Client: The target is an IrrE N-terminal-like domain-containing protein from Bacillaceae, possibly just one domain of it: MYSFTMLEDYVKRVYSYLSIDDPIDIDMELISYKLGIRLKYWDEGSEASYFRGNFYIYLNERLPIQEQWQEFGHELCHVLTHEGHQSFMPNEFLKYQEIKAENFALHFCVPTFMLLNYEIANYYNIKDGIPFVAKTFNVTEEFAKKRLIHFRNQLNQAKSDEEHRRYMESLYPKAPPYSKETNAILNKLSILIEKKGVKQ

The starting design is a 77-residue minibinder: SSSGNKRPMTPAQEKALTDLLEEHFTLKLKLRRARAAGSSAAPSLAASAERVRQKIFRFLEENGLEGYNDDVEEELQ

Co-folded model of the target and the binder:
Amino acid sequence: MYSFTMLEDYVKRVYSYLSIDDPIDIDMELISYKLGIRLKYWDEGSEASYFRGNFYIYLNERLPIQEQWQEFGHELCHVLTHEGHQSFMPNEFLKYQEIKAENFALHFCVPTFMLLNYEIANYYNIKDGIPFVAKTFNVTEEFAKKRLIHFRNQLNQAKSDEEHRRYMESLYPKAPPYSKETNAILNKLSILIEKKGVKQ
Amino acid sequence: SSSGNKRPMTPAQEKALTDLLEEHFTLKLKLRRARAAGSSAAPSLAASAERVRQKIFRFLEENGLEGYNDDVEEELQ
């Protein structure tokens, strides 16, 4: 059985709150509304901001729908890190924050709990799954490829963790827990969802 | 600063004012980006933001909401 990371569990909980359990029902406007985020489109690069007690996500209106959706996932992560946001960080920290947002977007736009409902979840050749995931979750093939590589690595890690646990009798250390960036994202998402959920 | 002339806004007035404030904020974000990039669009964006600012104060006046002028002025800074 696949073991969910904390981020994967959190994304599943978000989608449960949204009452979305199938990719066909994913609706960016509905997601924004239920999360208390004001979604806007403009002729600039995508950006998250805060104004009058509300979070805003501006999406680049010139992008294809798939890229707008991917950027929505990316900017949602930036909303969660507003207090430590990119504008005050050195360039190396900005690159680190972008990597965290990219990973969050991969999981939010292509949720693990939905992906597991398809036969590709048991398949190790990701190339055959790329066109299917791209179409099903309305993302680019490049994005789908990155997601499936992450998913395959998680499958391999779960297998290695089980082998390690069975091999351990005394002195071997246990596998480390979730990453710091995963835990930070989970904490920020919990605050955002709790705020919206309480008011609904 | 507060004044004794603040009337409660109706939900429709509150929405209309919020929409105008959002429009102004969006233009100010674009202006900031244009200035940072040295874009020739910056003067046009500045003019557009000023026109929306004027619309906001006209809205307050036309609706008897001048008691909010100071609060709105501070927010538009």

Where do they meet?

Consultant: Binder helix 1 lies across target strands and their neighboring loops. Its L21, F25, T26 and L29 cover a largely aromatic surface that includes target W42, F51 and Y58. On one flank, binder E22 pairs with target R38 and K40, while E75 from helix 3 reaches target R52. On the other, binder K30 and R33 meet the target's acidic D43, E44 and E47. All structures and binding effects here are computed predictions, not laboratory measurements.

Client: What happens when the binder changes from E to Q at position 22?

Consultant: Predicted affinity falls sharply. E22 forms salt bridges with target R38 and K40 and a hydrogen bond to Y56, whereas the variant cannot be placed reliably. Glutamine is similar in size but neutral, which suggests that the negative charge matters.

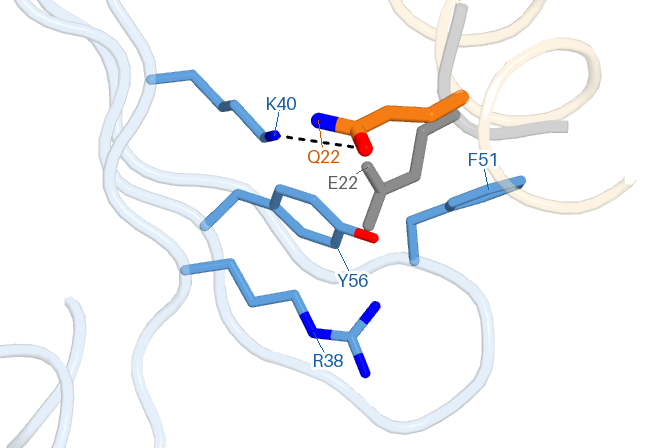
E to Q at position 22, with the old side chain gray, the new one orange, and target R38, K40, F51 and Y56 blue. In every panel, a dashed line is a polar contact in that particular model; the discussion ignores those that don't recur across predictions.

Client: What about F to R at position 25 with R to E at position 33?

Consultant: The pair is strongly disfavored by the calculation. F25 rests against target S49 and F51, and R33 pairs with target E44 and E47. With both changed, no dependable binding arrangement emerges. Charge beside an aromatic ring or repulsion between acids could each be responsible.

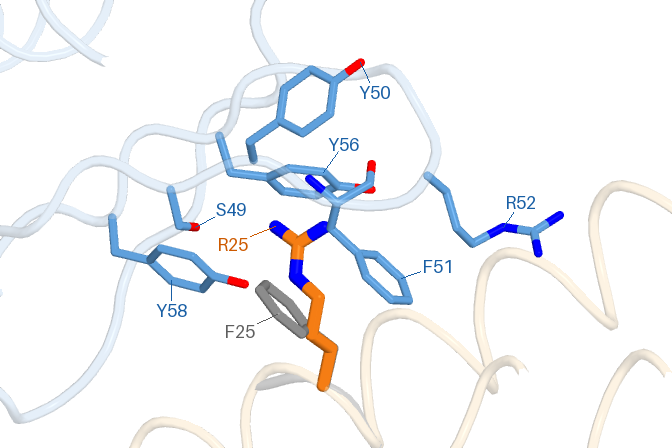
F to R at position 25, overlaid on the earlier pose, near target S49, F51 and Y58.

Client: And R to P at position 33 with E to N at position 75?

Consultant: The modelled interaction gets weaker. P33 gives up arginine's contacts with target W42, E44 and E47, while N75 still touches target R52 but loses the salt bridge. Proline may also disturb helix 1, though this trial cannot separate these costs.

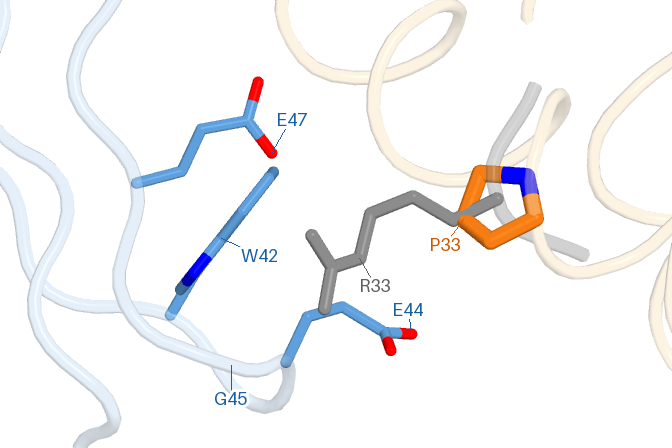
R to P at position 33, with target W42, E44, G45 and E47.

Client: How does F to H at position 25 fare?

Consultant: Predicted affinity rises, making this the baseline. Histidine keeps a ring against target F51 and hydrogen-bonds to S49, which phenylalanine only touches. A polar ring plausibly suits this mixed surface. Binder R33 also gains packing and a backbone hydrogen bond at target G45, while losing its salt bridge to E44.

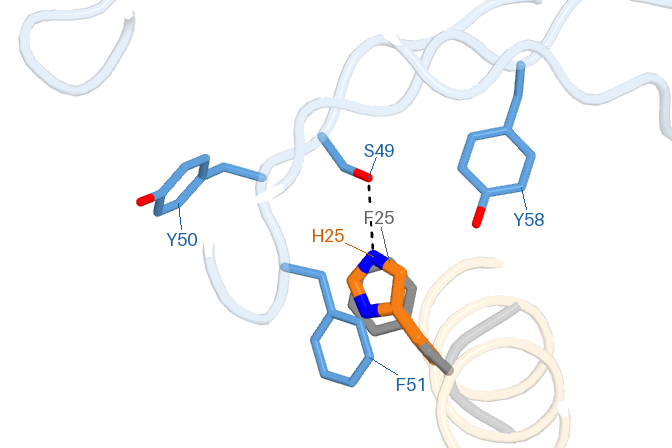
F to H at position 25, with target S49, Y50, F51 and Y58.

Client: What does T to F at position 26 do?

Consultant: The modelled interface deteriorates markedly. Both residues lie against target W42 and Y58, but only threonine hydrogen-bonds to Y58. The missing hydroxyl, the extra bulk or both probably account for the loss.

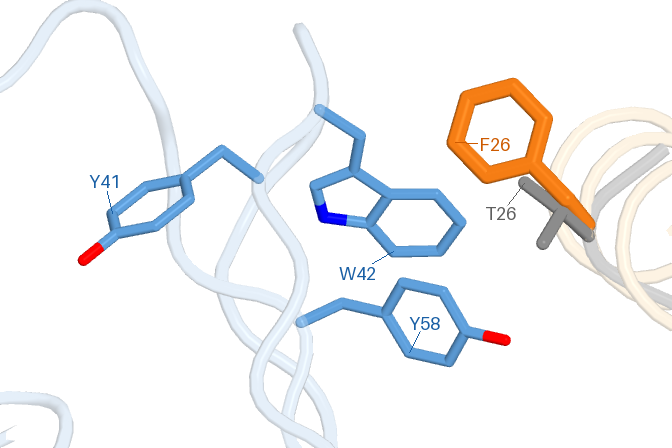
T to F at position 26, with target Y41, W42 and Y58.

Client: And A to K at position 49?

Consultant: Predicted affinity is essentially unchanged, so the baseline keeps alanine. This position is on binder helix 2, and neither side chain makes lasting contact with the target.

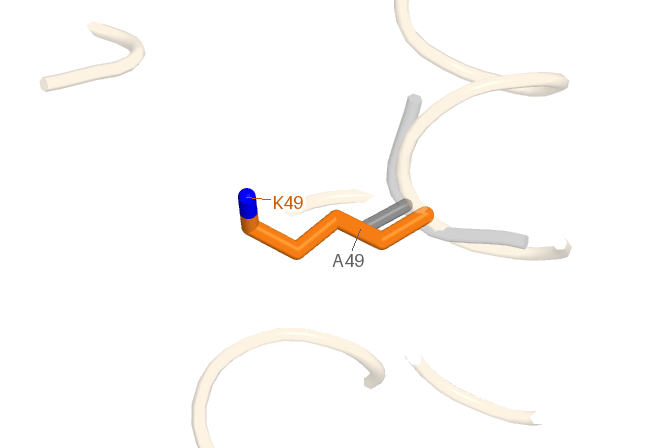
A to K at position 49, with no target residue close enough to draw.

Client: What about L to V at position 45?

Consultant: The calculation has no real preference, and leucine stays. Also on helix 2, this position engages the target with neither residue, so shortening it removes no contact.

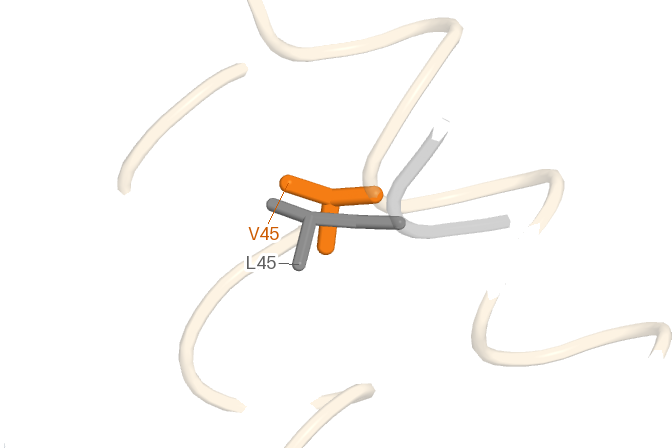
L to V at position 45, with no target residue within drawing range.

Client: How about L to K at position 29 with E to K at position 75?

Consultant: Predicted affinity decreases steeply. In the baseline, L29 nestles against target W42 and Y58, and E75 pairs with target R52. The variant's placement is uncertain. One lysine brings charge to an aromatic patch and the other could repel R52, so either may contribute.

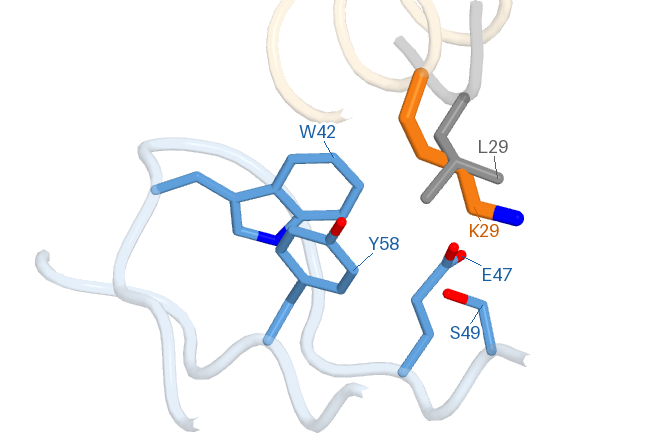
L to K at position 29, with target W42, E47, S49 and Y58.

Client: What comes of H to F at position 25 with L to W at position 29?

Consultant: The modelled interaction gets much weaker. H25's hydrogen bond to target S49 is no longer possible, a bulky ring replaces the leucine against W42 and Y58, and no convincing complex appears. Since the starting design accommodates F25, crowding by tryptophan seems the likelier main cause, but this trial does not isolate it.

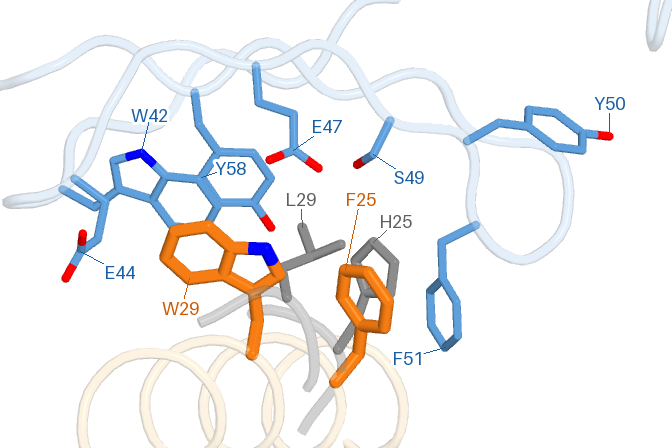
L to W at position 29 and H to F at position 25, with target W42, S49, F51 and Y58.

Client: And R to L at position 33?

Consultant: This mutation is heavily disfavored by the calculation. Leucine still touches target W42 and E44, but loses the salt bridge to E47 and the contacts with G45, including the backbone hydrogen bond. Packing alone appears insufficient beside this acidic loop.

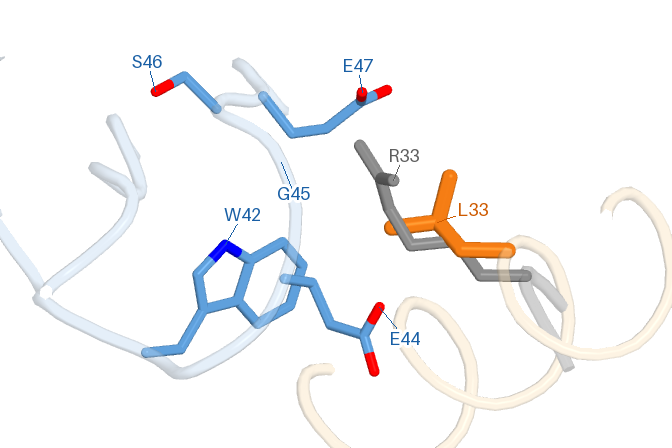
R to L at position 33, with target W42, E44, G45 and E47.

Client: What happens with K to M at position 30?

Consultant: There is a large fall in predicted affinity. K30 lies along target W42 and pairs with D43, while the methionine variant has no trustworthy placement. Methionine offers a similarly long, flexible chain, which points to the missing positive charge.

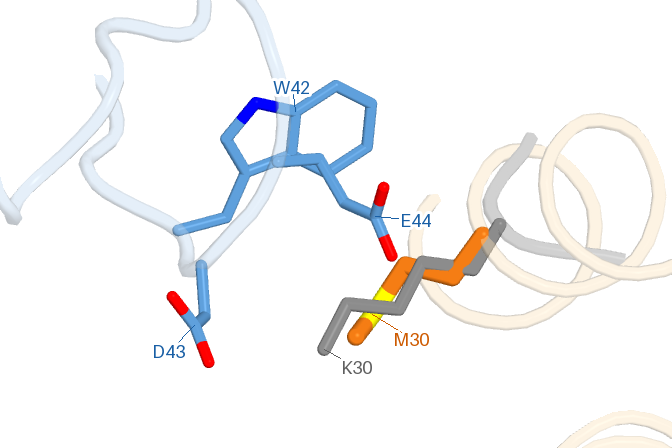
K to M at position 30, with target W42, D43 and E44.

Client: And E to D at position 75?

Consultant: The modelled interface improves, and D75 joins H25 in the baseline. Both acids touch target R52 and form a salt bridge with it, so the contacts do not explain the gain. The shorter chain might sacrifice less freedom on pairing.

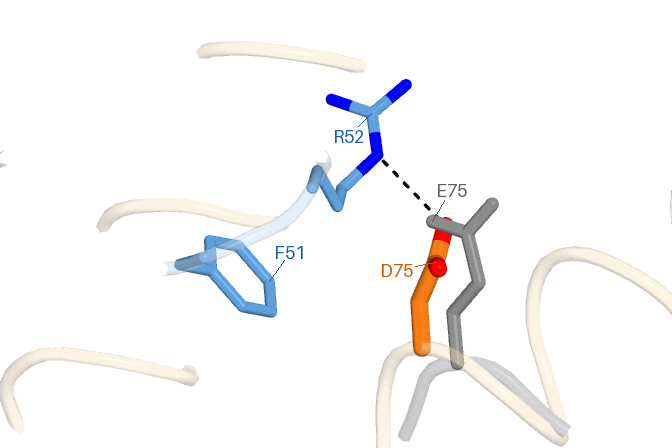
E to D at position 75, with target F51 and R52.

Client: What about K to L at position 30 with D to Y at position 75?

Consultant: Predicted affinity falls a long way. The mutations remove the charges that pair with target D43 and R52, and the binder's position becomes uncertain. This fits the methionine result at position 30, although tyrosine's share is unknown.

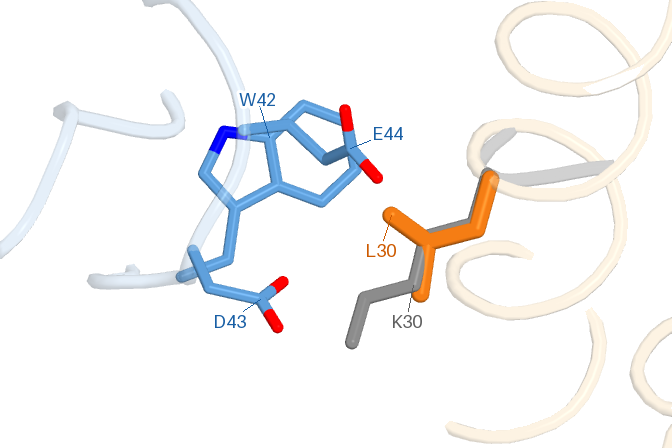
K to L at position 30, overlaid on the earlier pose, with target W42, D43 and E44.

Client: How does R to K at position 32 fare?

Consultant: The modelled interaction holds about level, and arginine stays. In this baseline, R32 on helix 1 forms a salt bridge with target E47, whereas lysine makes no persistent contact. That bridge seems dispensable, perhaps because binder R33 also pairs with E47.

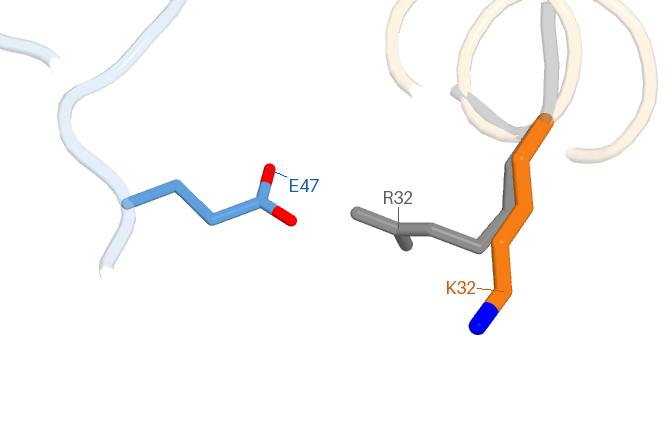
R to K at position 32, with target E47.

Client: And D to M at position 75?

Consultant: Predicted affinity decreases. Methionine remains against target R52 but cannot form aspartate's salt bridge, suggesting that charge adds something here beyond simple contact.

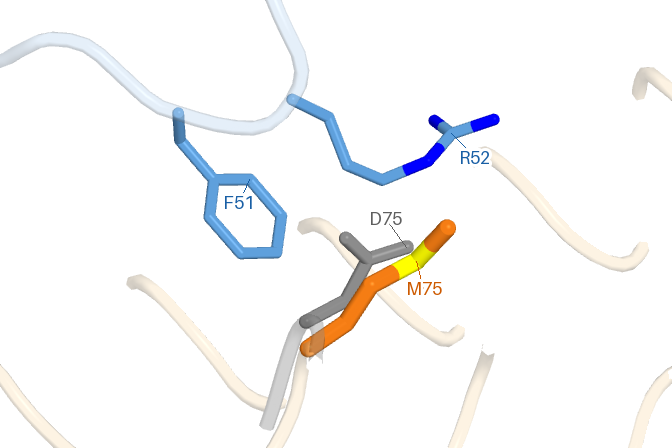
D to M at position 75, with target F51 and R52.

Client: What comes of M to K at position 9 with T to D at position 18?

Consultant: Predicted affinity increases, and both mutations enter the baseline. Position 9, in a binder loop, has no sustained target contact either way. On helix 1, T18 only grazes target R52, whereas D18 forms salt bridges with R38 and R52. Binder E22 also picks up packing against target K40. The new bridges are the likelier explanation, though neither mutation is tried alone.

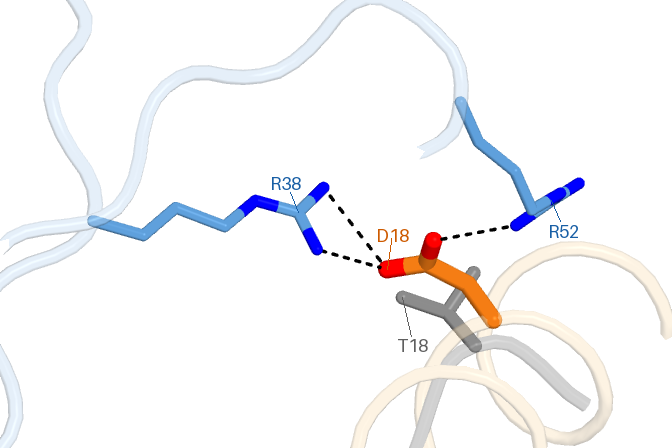
T to D at position 18, with target R38 and R52.

Client: What does E to K at position 22 do?

Consultant: The modelled interface deteriorates severely. A positive side chain replaces the acid that engages target R38, K40 and Y56, leaving no credible docking arrangement. Together with the glutamine result, this argues for negative charge here.

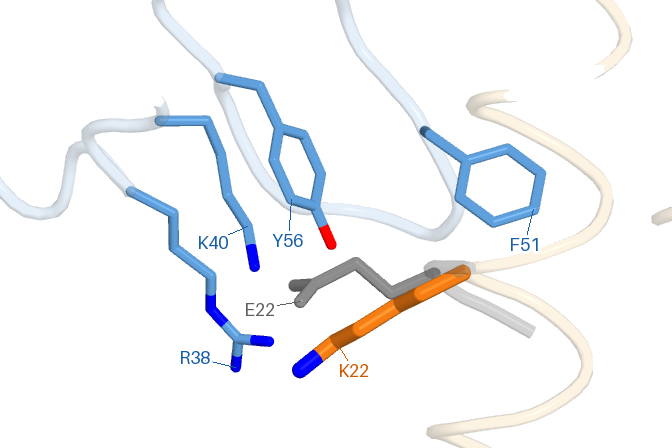
E to K at position 22, with target R38, K40, F51 and Y56.

Client: And T to W at position 26?

Consultant: The modelled interaction gets far weaker. Tryptophan keeps contact with target W42 and Y58 but lacks threonine's hydrogen bond to Y58, and binder E22 loses its packing against target K40. As with phenylalanine, a large ring seems a poor substitute for a small polar residue.

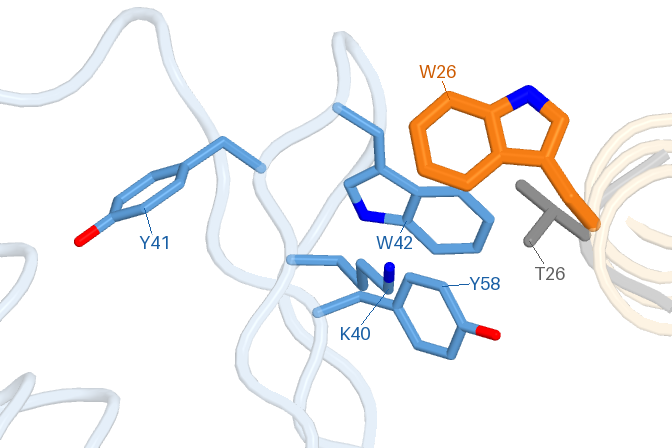
T to W at position 26, with target K40, Y41, W42 and Y58.

Client: Which design is best overall?

Consultant: The one carrying M to K at position 9, T to D at position 18, F to H at position 25 and E to D at position 75. Its interface is confidently modelled, and its predicted affinity is far above the starting design's: SSSGNKRPKTPAQEKALDDLLEEHHTLKLKLRRARAAGSSAAPSLAASAERVRQKIFRFLEENGLEGYNDDVEEDLQ

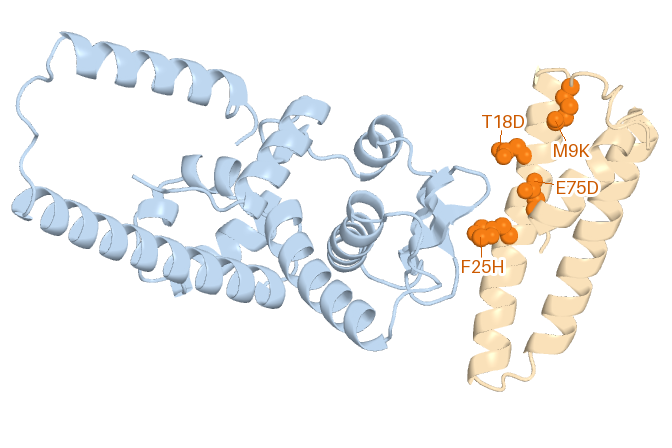
The whole final complex, with the target pale blue, the binder pale orange and side chains that differ from the start as orange spheres.

Client: So what does this target want from a binder?

Consultant: The predictions favor a helix that covers the aromatic center and complements both charged flanks. Facing target R38, K40 and R52, they favor acids: binder E22, aspartate over glutamate at position 75 on helix 3, and probably D18. Facing target D43 and E47, they favor binder K30 and R33, whose long chains also lie against W42.

In the center, they favor modest size and well-placed hydrogen bonds, from binder H25 to target S49 and from binder T26 to target Y58. Binder L21 and L29 supply hydrophobic packing, though L21 is never varied and L29 changes only alongside other mutations. The helix 2 mutations make little difference. The changes to avoid, on these predictions, are large aromatic rings at position 26, probably charge or extra bulk at 29, and neutralizing or reversing the charges at 22, 30, 33 and 75.